Biochemist: The target is a cytidylyltransferase domain-containing protein from an unclassified Brevundimonas.

Target sequence: MTLNSAPTVVAVVAAKAVSTRVPRKNLREFHDGRSLLEIKIEQLLSAAHISEVYVSSDSPEARQIAEAAGARFIHRDPHLTRFETPWGDVIDGILHDVPAPPETFIAWCPITSPLFTRYDEAIDMLGKGDIDSVISVTRDQRFFLSSEFQPINYQWGVWHPYSQNLKPLHIHNTAISLARKADILRNRYLIGEKPGFLITDTIEGIDIDTMDEFEMAQFFYARRLGQGGPSAKT

Starting minibinder: MSEFDKKLEHLKKKIKRFPPETEEQAEELLKLVEKAMETKNEEYKEKAFELFKKYNKYSFPNKNGKLKIIKKN

Folding the sequences together gives this model.
Amino acid sequence: MTLNSAPTVVAVVAAKAVSTRVPRKNLREFHDGRSLLEIKIEQLLSAAHISEVYVSSDSPEARQIAEAAGARFIHRDPHLTRFETPWGDVIDGILHDVPAPPETFIAWCPITSPLFTRYDEAIDMLGKGDIDSVISVTRDQRFFLSSEFQPINYQWGVWHPYSQNLKPLHIHNTAISLARKADILRNRYLIGEKPGFLITDTIEGIDIDTMDEFEMAQFFYARRLGQGGPSAKT
Amino acid sequence: MSEFDKKLEHLKKKIKRFPPETEEQAEELLKLVEKAMETKNEEYKEKAFELFKKYNKYSFPNKNGKLKIIKKN
């Protein structure tokens, strides 16, 4: 199906209360007294085409933060936070609680990409293209070896290429996954049959998983605020 | 309420919550929204949305804004 204008979109943010590598990653102070969760909700709500933000979590603290920031809260059954639960079951459980019609587009957005804000650009792609979904990817133009230590995007030998001539690989950075609610539920997956790809740089595509990445993201977040980003407080 | 009107009312609420940096920019946006609502003209609505995105201080500009968007077909 081809859209001729940007659709209205509902954002879904799945957040766990507990994280082991970065304690309280989503809820601890990230910048100037604000958590990653608060920042992500503000970023999403500021997008022109996102009408509502739903935060799914098992945390009462996440509920308080989400509702204070103007998002709606969905209590997540604890079994959906276990690593044994298939991803399709997690998606299904959360989306059934989102009170949007089947034709609504869903922006599935993790909290852990605070430098990604191109939500309206992703949504505009749906309005302009013959695509049914959008995902974000980081372009990576380096020398790759497989898990068996074989070259993926180059050949060993006398013709070892300059890195700028390599075919790039792309990291599925998960900063946004955008698809129609009905399609996600039918497929039990966020990517459709005709996906579009929004290409990010490395910084924009940071997905925080370690304390080093948390601190790196803090640095670049503060730097971008100093270069014309919005005021963090009103 | 039509879908056209719903989108404009929604944008009006967003402008109140996430105003542009200057009063002149806010006035420009609101005048365009009101013009779109009065005329029911899709061009004024589209301009209002584009201007709101342009003035969004809660979004970081992509410093590599020339990165290609690649469709898979």

Every structure and binding outcome here is computed rather than measured.

What does F18W+I69G do? Binder loop residues F18 and I69 rest against target L45 and S46, and target M125, respectively.

Structural biologist: The modelled interface deteriorates sharply, leaving no reliable pose. Tryptophan may be too bulky, or glycine may give up useful hydrophobic contact; the pair cannot separate these.

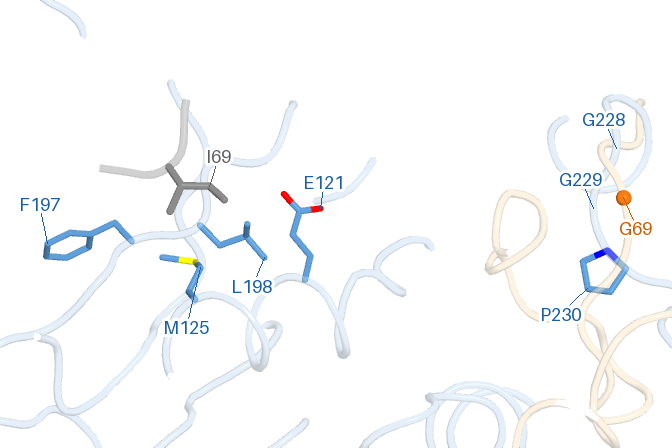
I69G, overlaid on the parent's pose near target M125, F197 and L198, with the old side chain gray, the new residue orange and target residues blue. Dashes in these pictures mark polar contacts in a single prediction; the text goes by what most predictions agree on, which may be fewer bonds.

Biochemist: And R17F+F60Q? Binder R17 hydrogen-bonds to the target's A69 backbone. Binder F60, on the first strand, lies against target L115, T117, Y221, R224 and L225, with a backbone hydrogen bond to T117.

Structural biologist: That is predicted to be harmful, and the binder's placement becomes uncertain. Phenylalanine cannot donate arginine's hydrogen bond, while glutamine probably suits that partly hydrophobic patch poorly.

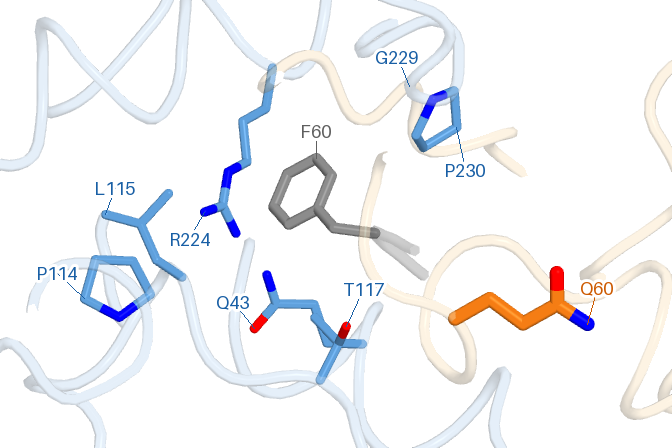
F60Q, overlaid on the parent's pose near target L115, T117 and R224.

Biochemist: What about R17H+F49H? Besides R17's bond to target A69, this affects binder F49, which sits in the third helix against target A48 and H49.

Structural biologist: The variant is far less likely to bind, by the model, and has no convincing pose. Histidine may be too short to replace arginine and too polar to replace phenylalanine.

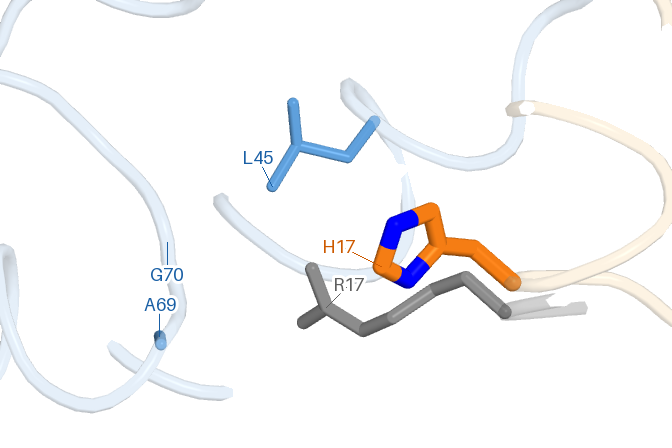
R17H, overlaid on the parent's pose near target L45, A69 and G70.

Biochemist: How does F18H+I69P fare, at the binder positions touching target L45, S46 and M125?

Structural biologist: The modelled interface deteriorates badly, with no dependable pose. Histidine makes the ring more polar and proline constrains the loop, and either could be responsible.

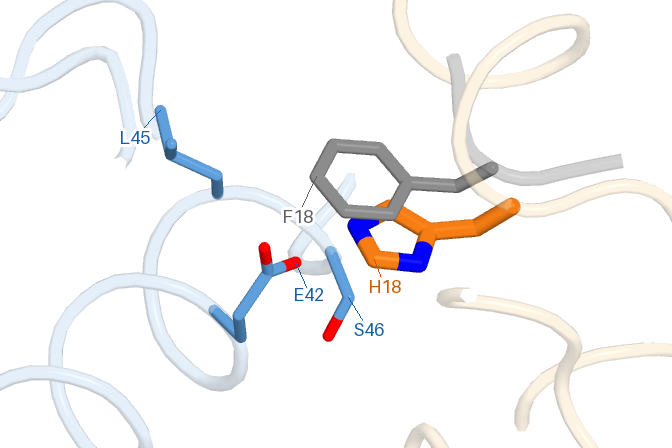
F18H beside target E42, L45 and S46.

Biochemist: Take F52I+K53R, in the binder's third helix. Both original residues touch target A48, and K53 also contacts target D120 and forms a salt bridge with D124.

Structural biologist: It is predicted to be very harmful, and no clear pose emerges. The positive charge is retained, so shape may be the issue, whether isoleucine's branching or arginine's broader tip.

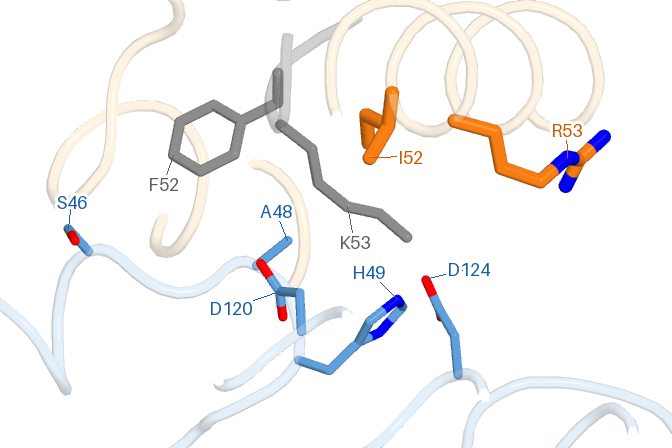
F52I+K53R, overlaid on the parent's pose near target A48, H49, D120 and D124.

Biochemist: And F18Q+K63Y? Binder F18 covers target L45 and S46, while loop residue K63 has no lasting contact.

Structural biologist: By the model, binding becomes much less likely, and the pose is unresolved. I suspect the loss of phenylalanine's nonpolar face, though tyrosine could also disturb its loop.

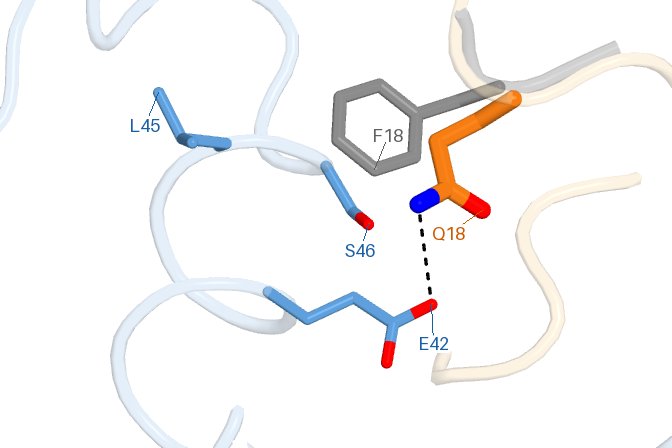
F18Q beside target E42, L45 and S46.

Biochemist: What happens with Y58G+N73V? Binder Y58, in a loop, touches target E42, S46 and P230. The binder's terminal N73 makes no regular contact.

Structural biologist: The modelled interface improves, and this becomes the parent. Neither new residue keeps a target contact, but the pose shifts. Binder K53 now reaches target H49, K68 meets L225, and I70 meets R224. Binder S59 and F60 lose their hydrogen bonds to target T117, and N62 leaves R118. Glycine's small size and flexibility may let the binder settle differently, although valine's share is unknown.

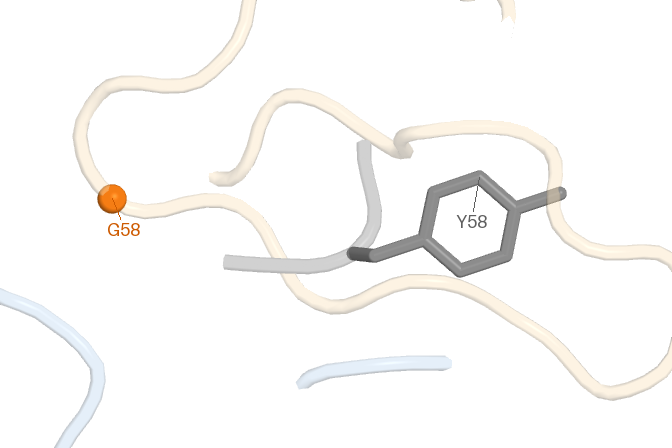
Y58G, with the old binder overlaid on the new pose and no target residue near enough to draw.

Biochemist: From that parent, what about K53E+N56G? Binder K53 touches target A48, H49 and D120, hydrogen-bonds to H49 and pairs with D124. Binder N56 hydrogen-bonds to the target's S46 backbone.

Structural biologist: The pair is predicted to be harmful. Glutamate keeps the H49 bond but puts negative charge beside target D120 and D124, while glycine loses the S46 bond. Repulsion and the missing bond could both contribute.

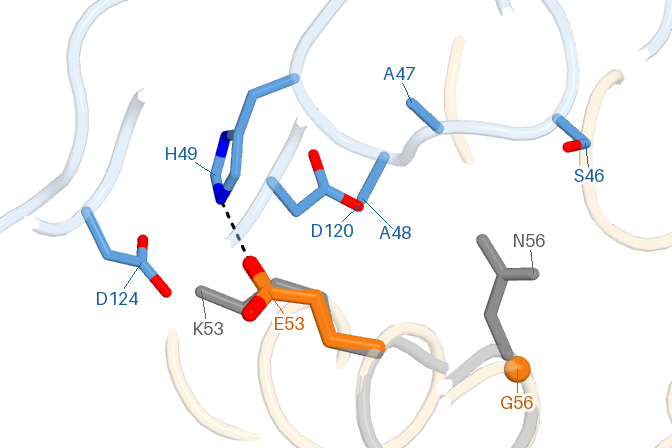
K53E+N56G near target S46, H49, D120 and D124.

Biochemist: And E3H+K7L, in the binder's first helix? Both original residues graze target T8, and K7 also brushes A6.

Structural biologist: The modelled interface deteriorates severely, leaving no trustworthy pose. Such light contacts do not explain a loss that large.

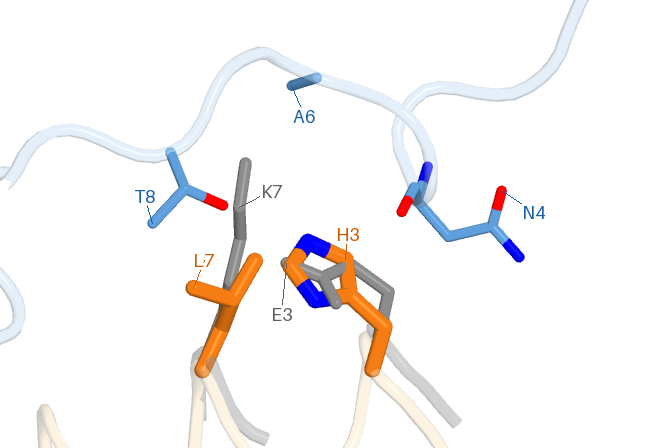
E3H+K7L near target N4, A6 and T8.

Biochemist: How about H10Y+E43M? Binder H10, in the first helix, just reaches target S51, and binder E43, in the third, has no persistent partner.

Structural biologist: This variant is less likely to bind, by the model. Tyrosine sits more fully against target S51 and methionine finds no partner, so the contacts leave the decline unexplained.

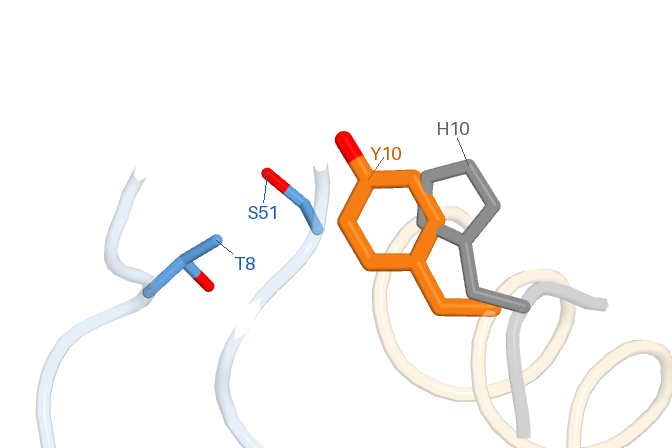
H10Y near target T8 and S51.

Biochemist: What does K14P+E46S do? Binder K14, in the first helix, hydrogen-bonds to the backbone of target L45, A47 and I50 and lies along A47 and A48. Binder E46 skims target L3 and N4.

Structural biologist: It is predicted to be highly harmful, with no settled pose. Lysine's amino group suits the backbone carbonyls exposed where a target helix ends. Proline cannot bond to them and may also kink the binder's helix, though serine's effect is not isolated.

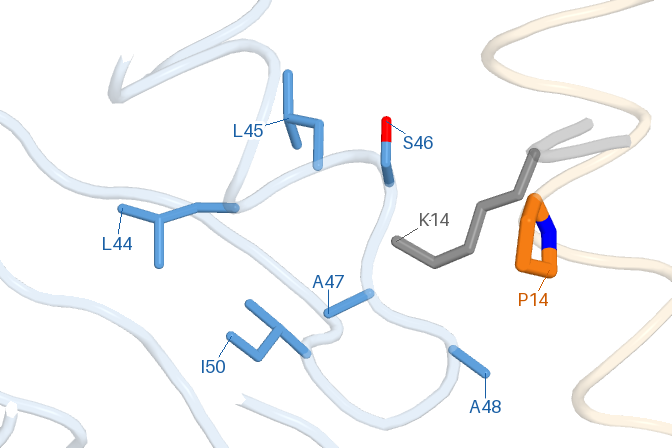
K14P near target L45, A47, A48 and I50.

Biochemist: And K7Y+F18L? Binder K7 lightly touches target A6 and T8, while F18 now lies across target E42, L45 and S46.

Structural biologist: The model finds binding far less likely and offers no firm pose. Leucine is still hydrophobic, so position 18 may need phenylalanine's particular shape. However, K7 also changed in another variant that lost its pose, so either mutation could matter.

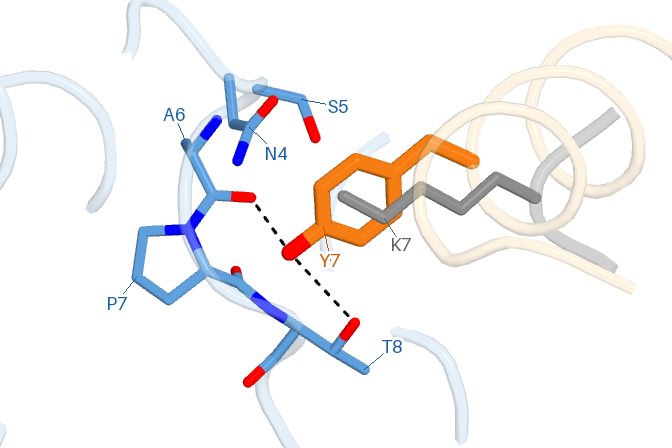
K7Y near target N4, A6 and T8.

Biochemist: Consider K14I+K63I. Binder K14 bonds to the target backbone around A47, and binder K63 now touches target R34.

Structural biologist: The modelled interface deteriorates greatly, and placement is again uncertain. Isoleucine tolerates a helix better than proline, but neither side chain donates hydrogen bonds. That points to lysine's amino group at position 14, with K63I a possible contributor.

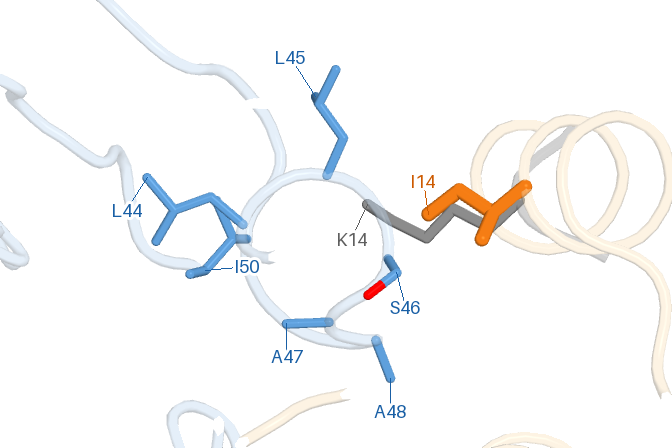
K14I, overlaid on the parent's pose near target L45, A47 and I50.

Biochemist: What about K53R+K68S? Binder K53 spans target A48, H49, D120 and D124, and K68, on the binder's second strand, rests on target L225.

Structural biologist: Those mutations are predicted to be harmful. Arginine keeps the D124 salt bridge but loses H49, serine touches target G228 instead of L225, and binder N56 loses its bond to target S46. Along with the earlier substitutions at 53, this suggests that lysine's fit matters as well as its charge.

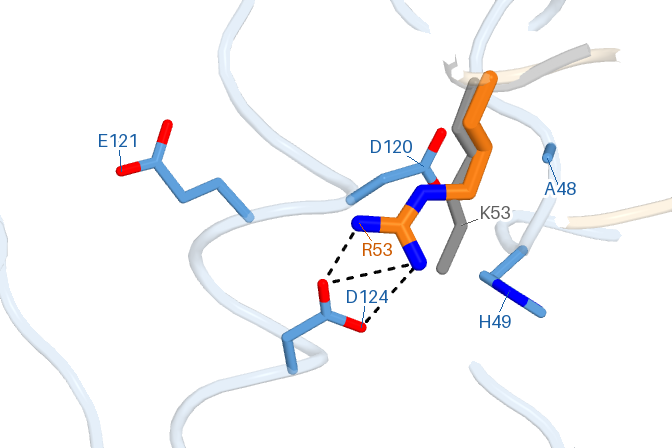
K53R near target H49, D120 and D124.

Biochemist: And E46D+L67A? Binder E46 brushes target L3 and N4, while L67, on the binder's second strand, grazes target S46.

Structural biologist: Binding is less likely, by the model. Both shorter side chains lose touch with the target and the pose moves, separating binder K53 from target H49 and binder K68 from target L225. These marginal residues may help position the more substantial contacts.

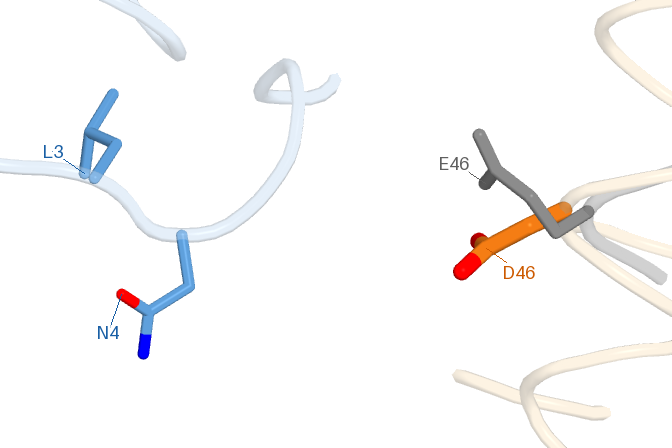
E46D near target L3 and N4.

Biochemist: How does F52Y+S59A fare? Binder F52 lies against target A48, and loop residue S59 only just meets target T117.

Structural biologist: The modelled interface improves, making this the new parent. Tyrosine keeps the A48 contact and adds a hydrogen bond to the target's S46 backbone. Alanine still grazes T117, and binder H10 settles against target S51. The added hydroxyl is a plausible cause, since it reaches a polar partner without sacrificing the ring, but S59A may help too.

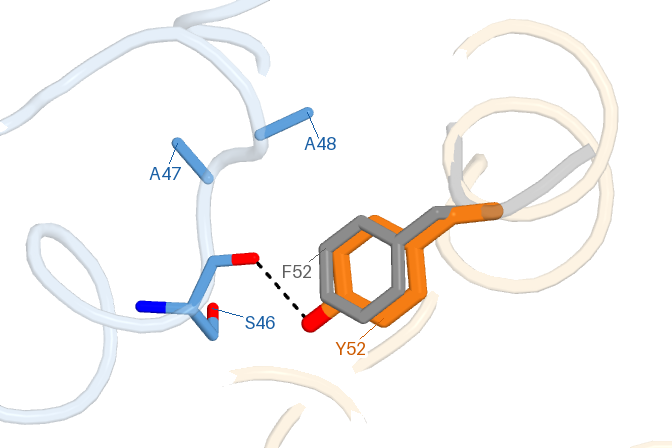
F52Y beside target S46, A47 and A48.

Biochemist: From there, what does K45P+Y52K do? Binder K45, in the third helix, skims target N4, and Y52 holds those contacts with target S46 and A48.

Structural biologist: It is predicted to be severely harmful, with no credible pose. Proline may disrupt the helix, and lysine, like isoleucine earlier, removes the aromatic ring at 52.

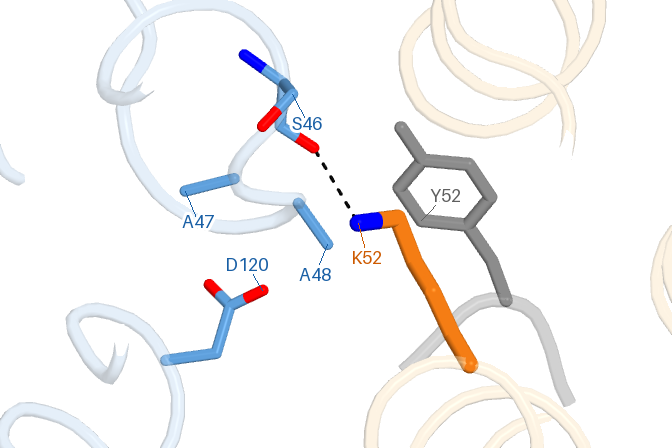
Y52K near target S46, A48 and D120.

Biochemist: And K45L+K63I? Binder K45 grazes target N4, while K63 now touches target D32 and R34, forming a salt bridge with D32.

Structural biologist: The modelled interface deteriorates markedly. Leucine meets target L3, but isoleucine loses the contacts at 63. Binder H10 gains a bond to the target's A48 backbone, K14 moves from target A47 and A48 onto L45, and binder P61 leaves target Q43. The lost salt bridge may matter, which also cautions against blaming K14I alone for the earlier K14I+K63I result.

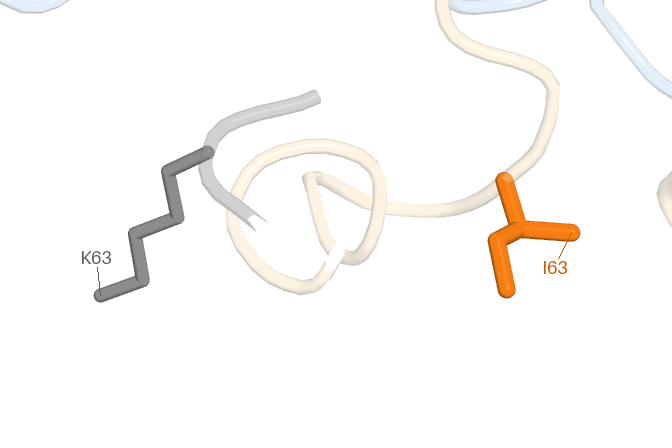
K63I, with the old binder overlaid on the new pose and no target residue near enough to draw.

Biochemist: Which design is best overall?

Structural biologist: The parent carrying F52Y+Y58G+S59A+N73V. Its modelled interface is confident and much improved over the start.

Final sequence: MSEFDKKLEHLKKKIKRFPPETEEQAEELLKLVEKAMETKNEEYKEKAFELYKKYNKGAFPNKNGKLKIIKKV

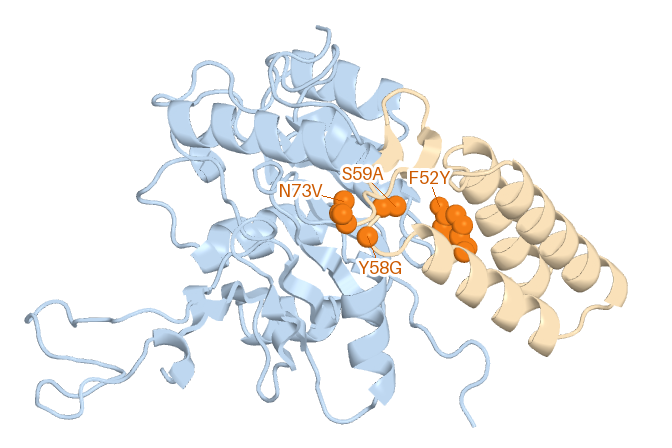
The final complex, with the target pale blue, the binder pale orange and the side chains that differ from the start as orange spheres.

Biochemist: So what does this target want from a binder?

Structural biologist: The predictions favor hydrogen-bond donors facing the target backbone around L45 to I50, supplied by binder K14, Y52 and N56, with R17 reaching target A69. Aromatic rings at binder 18, 49 and 52 cover the same stretch, while F60 occupies the patch around target L115, Y221 and R224. Lysines at binder 53 and 63 complement target D124 and D32, and binder K68 and I70 rest against target R223 to L225. A small, flexible residue at binder 58 appears compatible with this arrangement.

The predictions argue against prolines in the binder's helices, negative charge near target D120 and D124, replacing K14, F18 or K63, and assuming that lightly touching residues are free to change. Because the mutations all come in pairs, each single-position preference remains an inference.